Biochemist: The target is an HPt domain-containing protein from Fusobacterium ulcerans, possibly just one domain of it, and the binder is a nanobody.

Target sequence: MNYKEVLKEHGTDIEVTLLRFCQDEKLYKRFLERFFRGENVERIREICKDEKYQELEIATHTYKGVCGNLGLSKLQKYFEEIREKIRKENYENLEELIEKALKEKKELGEALEKSRDWY

Starting nanobody: EVQLVESGGGLVKPGGSLRLSCAASGFTFSITLMAWFRQAPGKEREFVSAILDPTMIVYADSVKGRFTISRDNAKNSLYLQMNSLRAEDTAVYYCAATAYSGDGGTKLYWGQGTLVTVSS

The predicted pose of the binder on its target:
Amino acid sequence: MNYKEVLKEHGTDIEVTLLRFCQDEKLYKRFLERFFRGENVERIREICKDEKYQELEIATHTYKGVCGNLGLSKLQKYFEEIREKIRKENYENLEELIEKALKEKKELGEALEKSRDWY
Amino acid sequence: EVQLVESGGGLVKPGGSLRLSCAASGFTFSITLMAWFRQAPGKEREFVSAILDPTMIVYADSVKGRFTISRDNAKNSLYLQMNSLRAEDTAVYYCAATAYSGDGGTKLYWGQGTLVTVSS
């Protein structure tokens, strides 16, 4: 599978998303690589365990925006749900929701690295 | 109504520095990916750098460590600080963005370009 087929299976509207990246697939891949290579998103696990909910809300708002621009619709939805729970002061099952989001990020990142045209 | 206007190009000696600016209008700048591309004579346009926000910045390998992209959302401006310039950096530099204009929908827009010449 090529990288676009992987993204489509994970809910990405490729045509709309590529427009945001100047119709340049190399540019889009560079931002995807930047997003998946780092562990900045994974820090939300520790922020949540430390009950730093104001920090967590800011972080998930940021990641919702980044995922929206990258077309990562499943991740965007997870971060939206996490953020809305924090805004309503509903911390029930929040750690489980965070682990679901991080699992999706890991699975998508691994599938992209295995795609035929990633490199 | 969407406008991207580059400035700051000029003639500079190898090892020198220039700072390019791109003034943007006609769209919501703060949420839009902004990019620099360049085109050398007789070559295809190539990617230089792009920025979504301060945590999401990318560079072409040929400019990493020498060029720094930044944006000022309050001034609707995109910048490219170019240091340690080389002859191969000689090109017309373009500001680019995909933006919604209302009447034209979502489209890729290019500035007119600004010439950078690196020569002895």

Where do they meet?

Structural biologist: On a mostly helical site, where the target's hydrophobic Phe21, Leu27 and Phe31 lie alongside its Arg20, Arg30 and Arg34. Numbering is sequential along each chain, with no antibody scheme. The structures are computed, and every effect on binding is an estimate from them, untested by experiment. Each candidate is built on the best design so far, the incumbent, and compared with it.

Biochemist: What happens with Leu33 to Val, Ala50 to Val, Tyr59 to Phe and Leu108 to Tyr?

Structural biologist: The candidate ranks worse. Originally, Leu33 and Ala50 cover the target's Phe21, Leu27 and Phe31, Tyr59 makes a backbone hydrogen bond with its Arg30, and Leu108 meets its Cys22. The candidate cannot be placed reliably, so the cause is unclear.

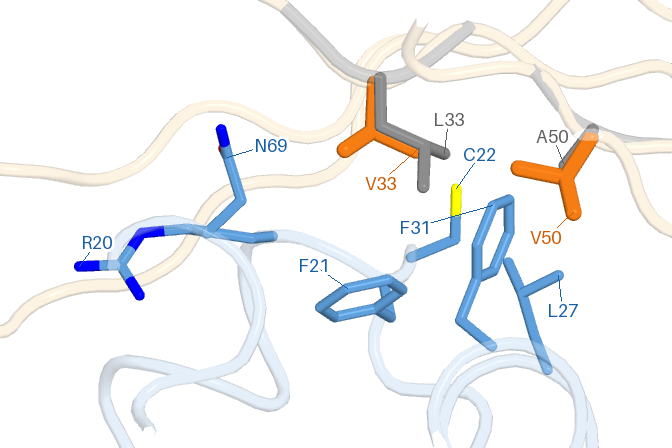
Leu33 to Val and Ala50 to Val on the earlier pose, with old side chains gray, new ones orange and target residues, including Phe21 and Phe31, blue. In every panel, a dashed line is a polar contact in that particular model; the text counts only contacts that most of the models share.

Biochemist: And Leu33 to His, Ala50 to Val, Val58 to Gly and Thr98 to Asp?

Structural biologist: Computed binding goes down, with no dependable pose. Val58 normally rests against target Arg30 and Phe31, and Thr98 hydrogen-bonds to the backbone of target Leu19. Removing a side chain and adding polarity near hydrophobic residues may both hurt.

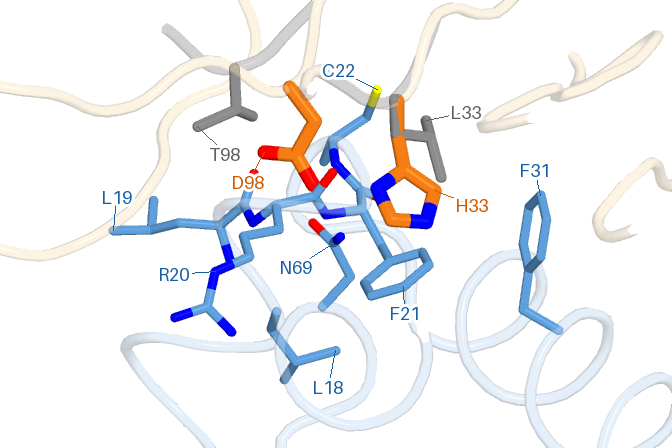
Leu33 to His and Thr98 to Asp on the earlier pose, near target Leu19, Phe21 and Phe31.

Biochemist: What about Leu33 to Met, Ala50 to Val, Ile57 to Tyr and Val58 to Glu?

Structural biologist: It ranks about level, so the starting design stays. In a shifted pose, Glu58 trades target Phe31 for salt bridges with Arg30 and Arg34, Met33 reaches target Asn69, and Tyr57 gains a backbone hydrogen bond with that Arg34. However, Val50 loses target Leu27 and Tyr59 its hydrogen bond, so gains and losses may cancel.

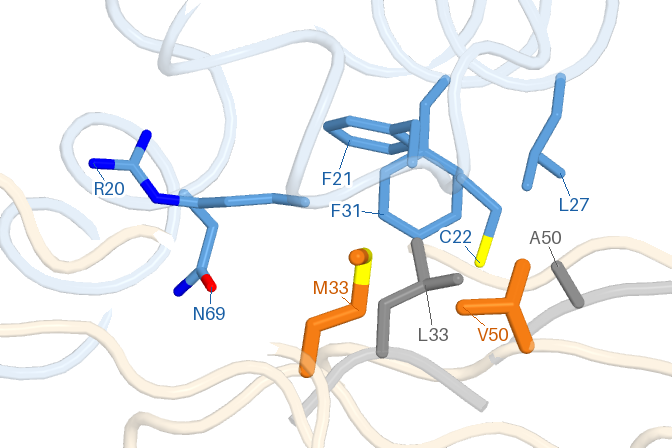
Leu33 to Met and Ala50 to Val, near target Phe21, Phe31 and Asn69.

Biochemist: How do Thr55 to Leu and Met56 to Phe fare?

Structural biologist: The modelled interface improves, making this the incumbent. In CDR2, Met56 touches the target's Phe31, Arg34, Phe35 and Val66; Phe56 keeps the latter three and adds its Glu39 and Tyr63. Leu55 makes a backbone hydrogen bond with target Arg34, which threonine only grazes. The ring plausibly fills this patch better, though either change could contribute.

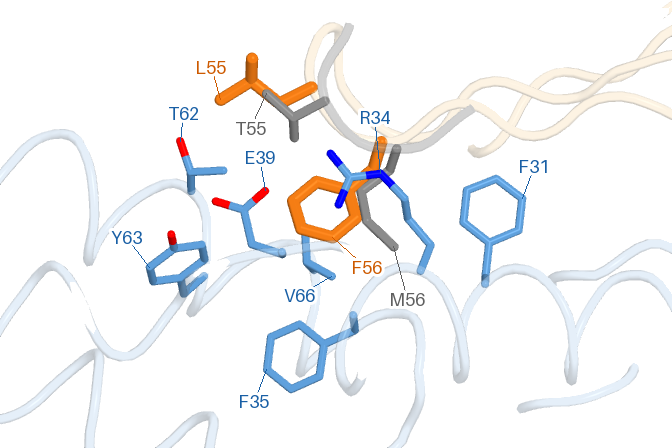
Met56 to Phe and Thr55 to Leu, near target Arg34, Phe35 and Val66.

Biochemist: What about Ala50 to Trp with Phe56 to Trp?

Structural biologist: It ranks far lower, and its placement is uncertain. Ala50 sits against target Leu27 and Phe31, and Phe56 already has close neighbours, so one or both sites probably lack room for tryptophan.

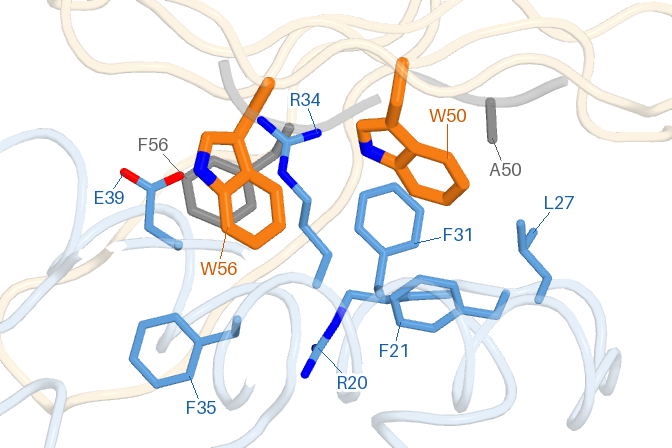
Phe56 to Trp and Ala50 to Trp, near target Leu27, Phe31 and Phe35.

Biochemist: And Ala50 to Lys with Leu108 to Ser?

Structural biologist: Computed binding goes down sharply, leaving no trustworthy pose. Lysine may force a charge into alanine's hydrophobic surroundings, while serine offers target Cys22 less surface than leucine does.

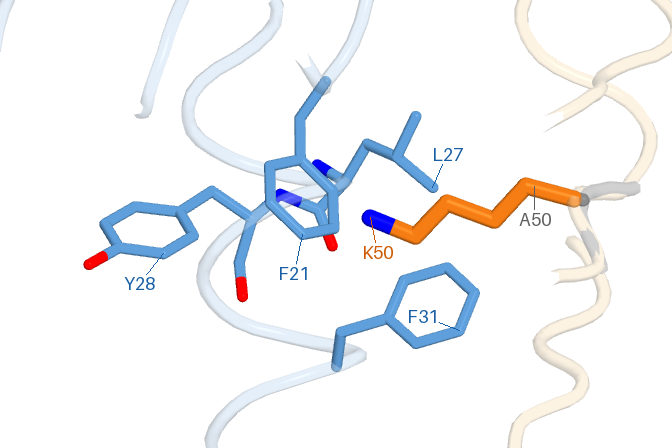
Ala50 to Lys on the earlier pose, near target Phe21, Leu27 and Phe31.

Biochemist: What comes of Asp53 to Leu and Pro54 to Tyr?

Structural biologist: This candidate ranks higher, and both changes carry forward. Asp53 brushes target Thr62, Leu53 brushes target Gly65 and Val66, and neither residue at 54 holds a contact. Some neighbouring packing is even lost, so the contacts don't explain the gain. Shedding a charge or freeing the loop from proline might help.

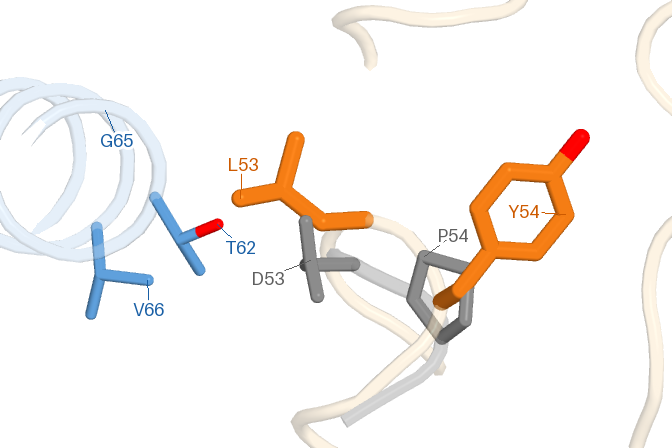
Asp53 to Leu and Pro54 to Tyr, with target Thr62, Gly65 and Val66.

Biochemist: How about Leu55 to Tyr and Phe56 to Lys?

Structural biologist: The modelled interface deteriorates badly, with no settled pose. In the incumbent, Leu55 leans on target Thr62 and Phe56 nestles among target Phe31, Phe35 and Val66. Lysine would put a positive charge there, beside target Arg34, a likely mismatch.

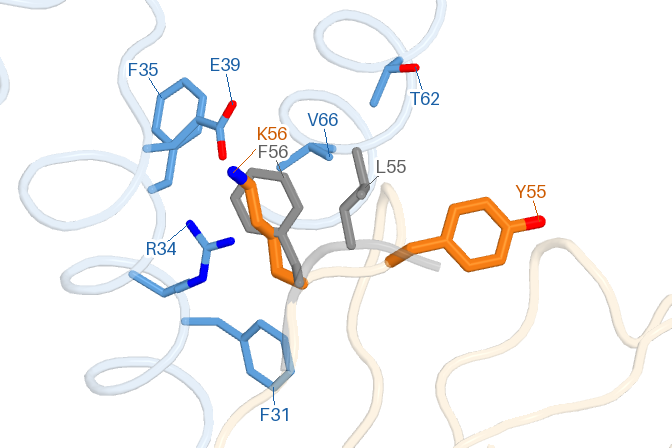
Phe56 to Lys and Leu55 to Tyr on the earlier pose, near target Arg34, Phe35 and Thr62.

Biochemist: And Ala35 to Val with Leu52 to Arg?

Structural biologist: That ranks far worse. Val35 packs against target Cys22 and Leu27, where alanine hardly reaches. Arg52 hydrogen-bonds to target Asn69 but gives up leucine's contact with target Phe31. Ala50 also loses target Leu27, and Phe56 target Glu39, suggesting that the new contacts displace more useful packing.

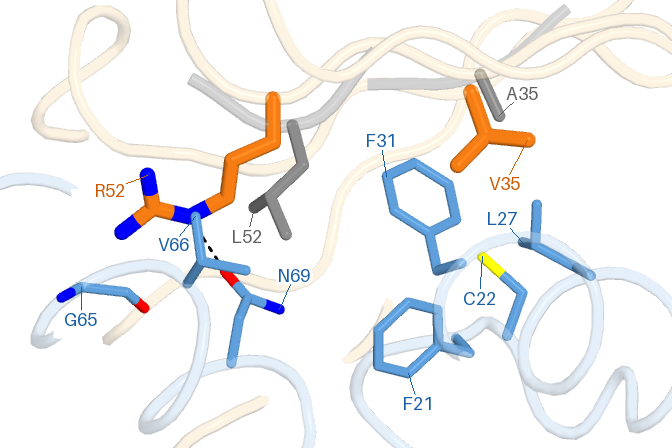
Leu52 to Arg and Ala35 to Val, near target Cys22, Phe31 and Asn69.

Biochemist: What do Leu53 to Phe and Val58 to Ile do?

Structural biologist: Computed binding is essentially unchanged, and the incumbent stays. Phe53 sits more fully on target Gly65 and Val66, and Ile58 adds target Leu27. Meanwhile, binder Phe47 and Thr106 lose target Arg30 and Leu19 respectively, perhaps offsetting that.

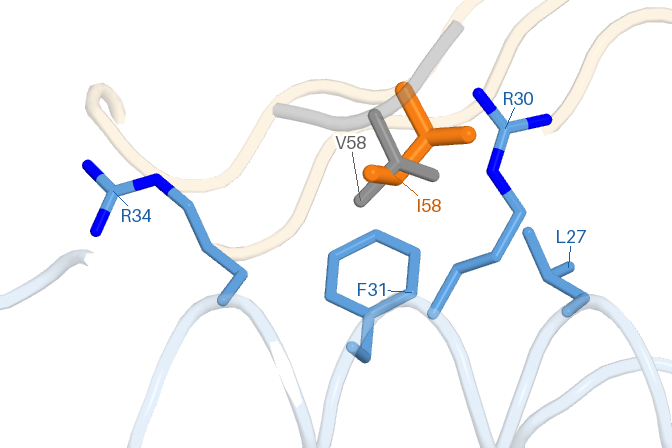
Val58 to Ile, near target Leu27, Arg30 and Phe31.

Biochemist: What about Leu33 to Val, Leu55 to Phe, Phe56 to Ser and Thr98 to Val?

Structural biologist: The candidate ranks much lower and has no reliable pose. Serine cannot span target Phe31, Phe35 and Val66 as Phe56 does, which makes it a suspect, although the other changes also alter contact residues.

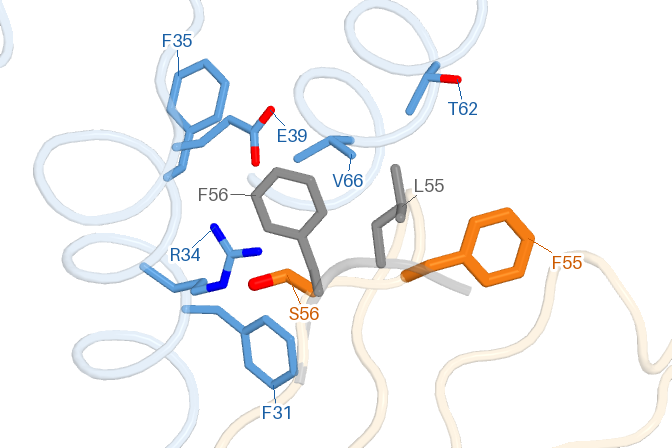
Phe56 to Ser and Leu55 to Phe on the earlier pose, near target Phe31, Phe35 and Thr62.

Biochemist: And Phe56 to Gln with Thr98 to Asp?

Structural biologist: Computed binding goes far down, and the new contacts are uncertain. Glutamine replaces a well-packed ring with a polar amide. Aspartate may be costly to bury where Thr98 meets target Leu19, despite the target's adjacent Arg20.

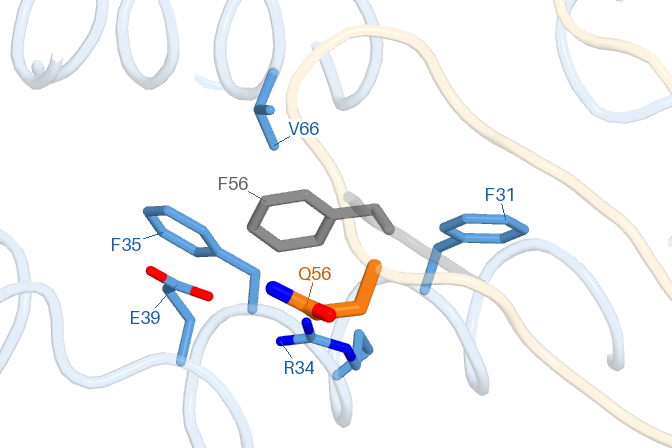
Phe56 to Gln on the earlier pose, near target Phe31, Phe35 and Val66.

Biochemist: How do Leu55 to Glu, Val58 to Ile, Tyr59 to Trp and Leu108 to Met fare?

Structural biologist: The modelled interface deteriorates greatly. Glu55 loses leucine's hold on target Thr62, and Trp59 lacks tyrosine's backbone hydrogen bond with target Arg30. Ile58 and Met108 retain their predecessors' contacts, but binder Phe37, Ala50 and Thr98 each lose some packing, so the damage seems widespread.

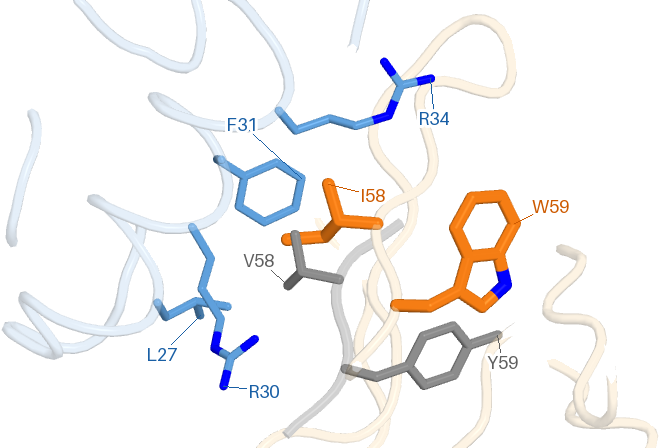
Val58 to Ile and Tyr59 to Trp, near target Arg30, Phe31 and Arg34.

Biochemist: What happens with Thr98 to Val and Thr106 to Ile?

Structural biologist: Computed binding goes up, giving a new incumbent. In CDR3, Val98 keeps target Arg20 but loses threonine's packing and hydrogen bond with target Leu19. Ile106 covers both target residues, where Thr106 meets only Leu19. Hydrophobic packing on the leucine and on arginine's carbon chain may outweigh losing that bond and Tyr59's. The framework also gains contacts with target Asp24 and Lys26.

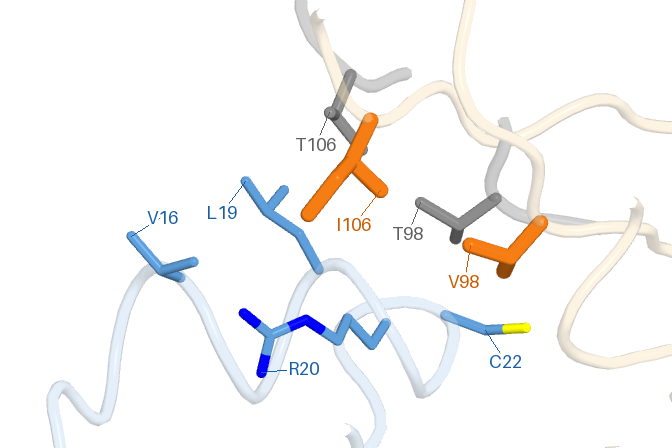
Thr98 to Val and Thr106 to Ile, near target Leu19 and Arg20.

Biochemist: And Val58 to Gln with Leu108 to Tyr?

Structural biologist: This ranks much worse, with no convincing placement. Glutamine may suit target Arg30, Phe31 and Arg34 less than compact valine does, and tyrosine may crowd leucine's spot on target Cys22.

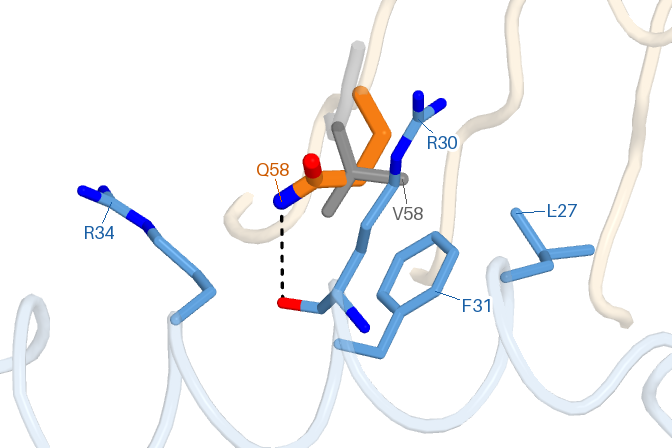
Val58 to Gln on the earlier pose, near target Arg30, Phe31 and Arg34.

Biochemist: What about Phe29 to Ser, Ile31 to Pro, Ser101 to Asp and Gly105 to Arg?

Structural biologist: It ranks better and becomes the incumbent. None of these CDR1 and CDR3 positions touches the target consistently, before or after, although Tyr59 regains its backbone hydrogen bond with target Arg30. An indirect effect on loop shape is possible, but the contacts can't establish it.

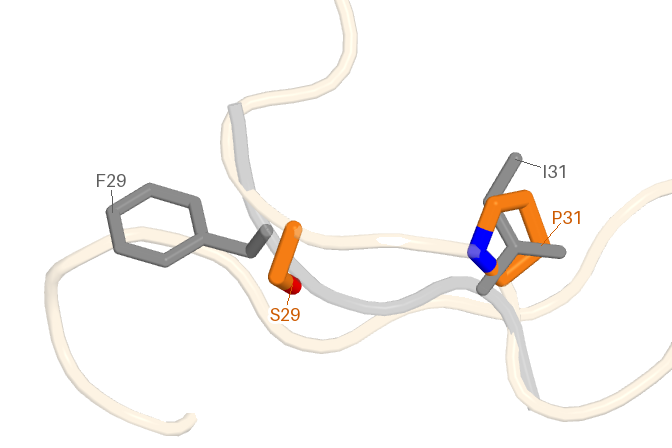
Phe29 to Ser and Ile31 to Pro, with no target residue close enough to draw.

Biochemist: And Phe56 to Val, Val58 to Tyr, Tyr59 to Ala and Ala96 to Trp?

Structural biologist: Computed binding goes down steeply. Val56 makes a backbone hydrogen bond with target Arg34 but loses the ring's packing, and positions 58 and 59 now only skim target Arg30. Trp96 reaches target Leu27, whereas alanine grazes target Cys22, yet framework contacts are lost. Weakened CDR2 packing is a likely contributor.

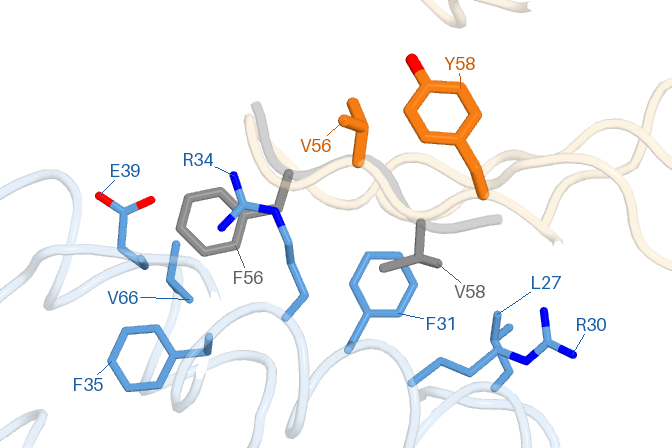
Phe56 to Val and Val58 to Tyr, with target Arg30, Phe31 and Arg34.

Biochemist: Which design comes out best overall?

Structural biologist: The incumbent, which ranks far higher than the start. It carries Ser29, Pro31, Leu53, Tyr54, Leu55, Phe56, Val98, Asp101, Arg105 and Ile106.

Its sequence: EVQLVESGGGLVKPGGSLRLSCAASGFTSSPTLMAWFRQAPGKEREFVSAILLYLFIVYADSVKGRFTISRDNAKNSLYLQMNSLRAEDTAVYYCAAVAYDGDGRIKLYWGQGTLVTVSS

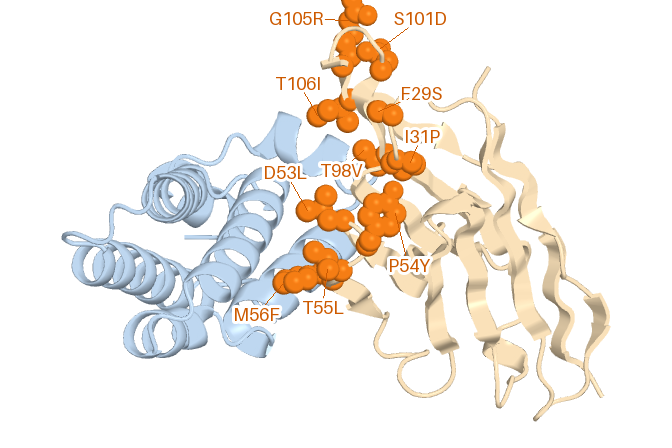
The final complex, with the target pale blue, the binder pale orange and the changed side chains as orange spheres.

Biochemist: So what does this target want from a binder?

Structural biologist: The predictions favor well-fitted hydrophobic side chains. Binder Leu33, Ala50, Leu52 and Val58 surround target Phe31, and Phe56 extends that cover to target Phe35 and Val66. Leucines at 53 and 55 meet the target's Gly65, Val66 and Thr62, while Val98, Ile106 and Leu108 cover its Leu19, Arg20 and Cys22. Framework Phe37 and Phe47 add aromatic packing around target Leu27. Polar contacts go to the target's arginines: binder Tyr59 and Asp61 to Arg30, and Tyr100 to Arg20.

Because the changes come in groups, individual preferences are inferences. Still, the predictions favor keeping 50 small and 56 phenylalanine, and avoiding charge at 50, 52 or 98, polar or small residues at 56, and bulk such as tryptophan at 50 or 56 or tyrosine at 108.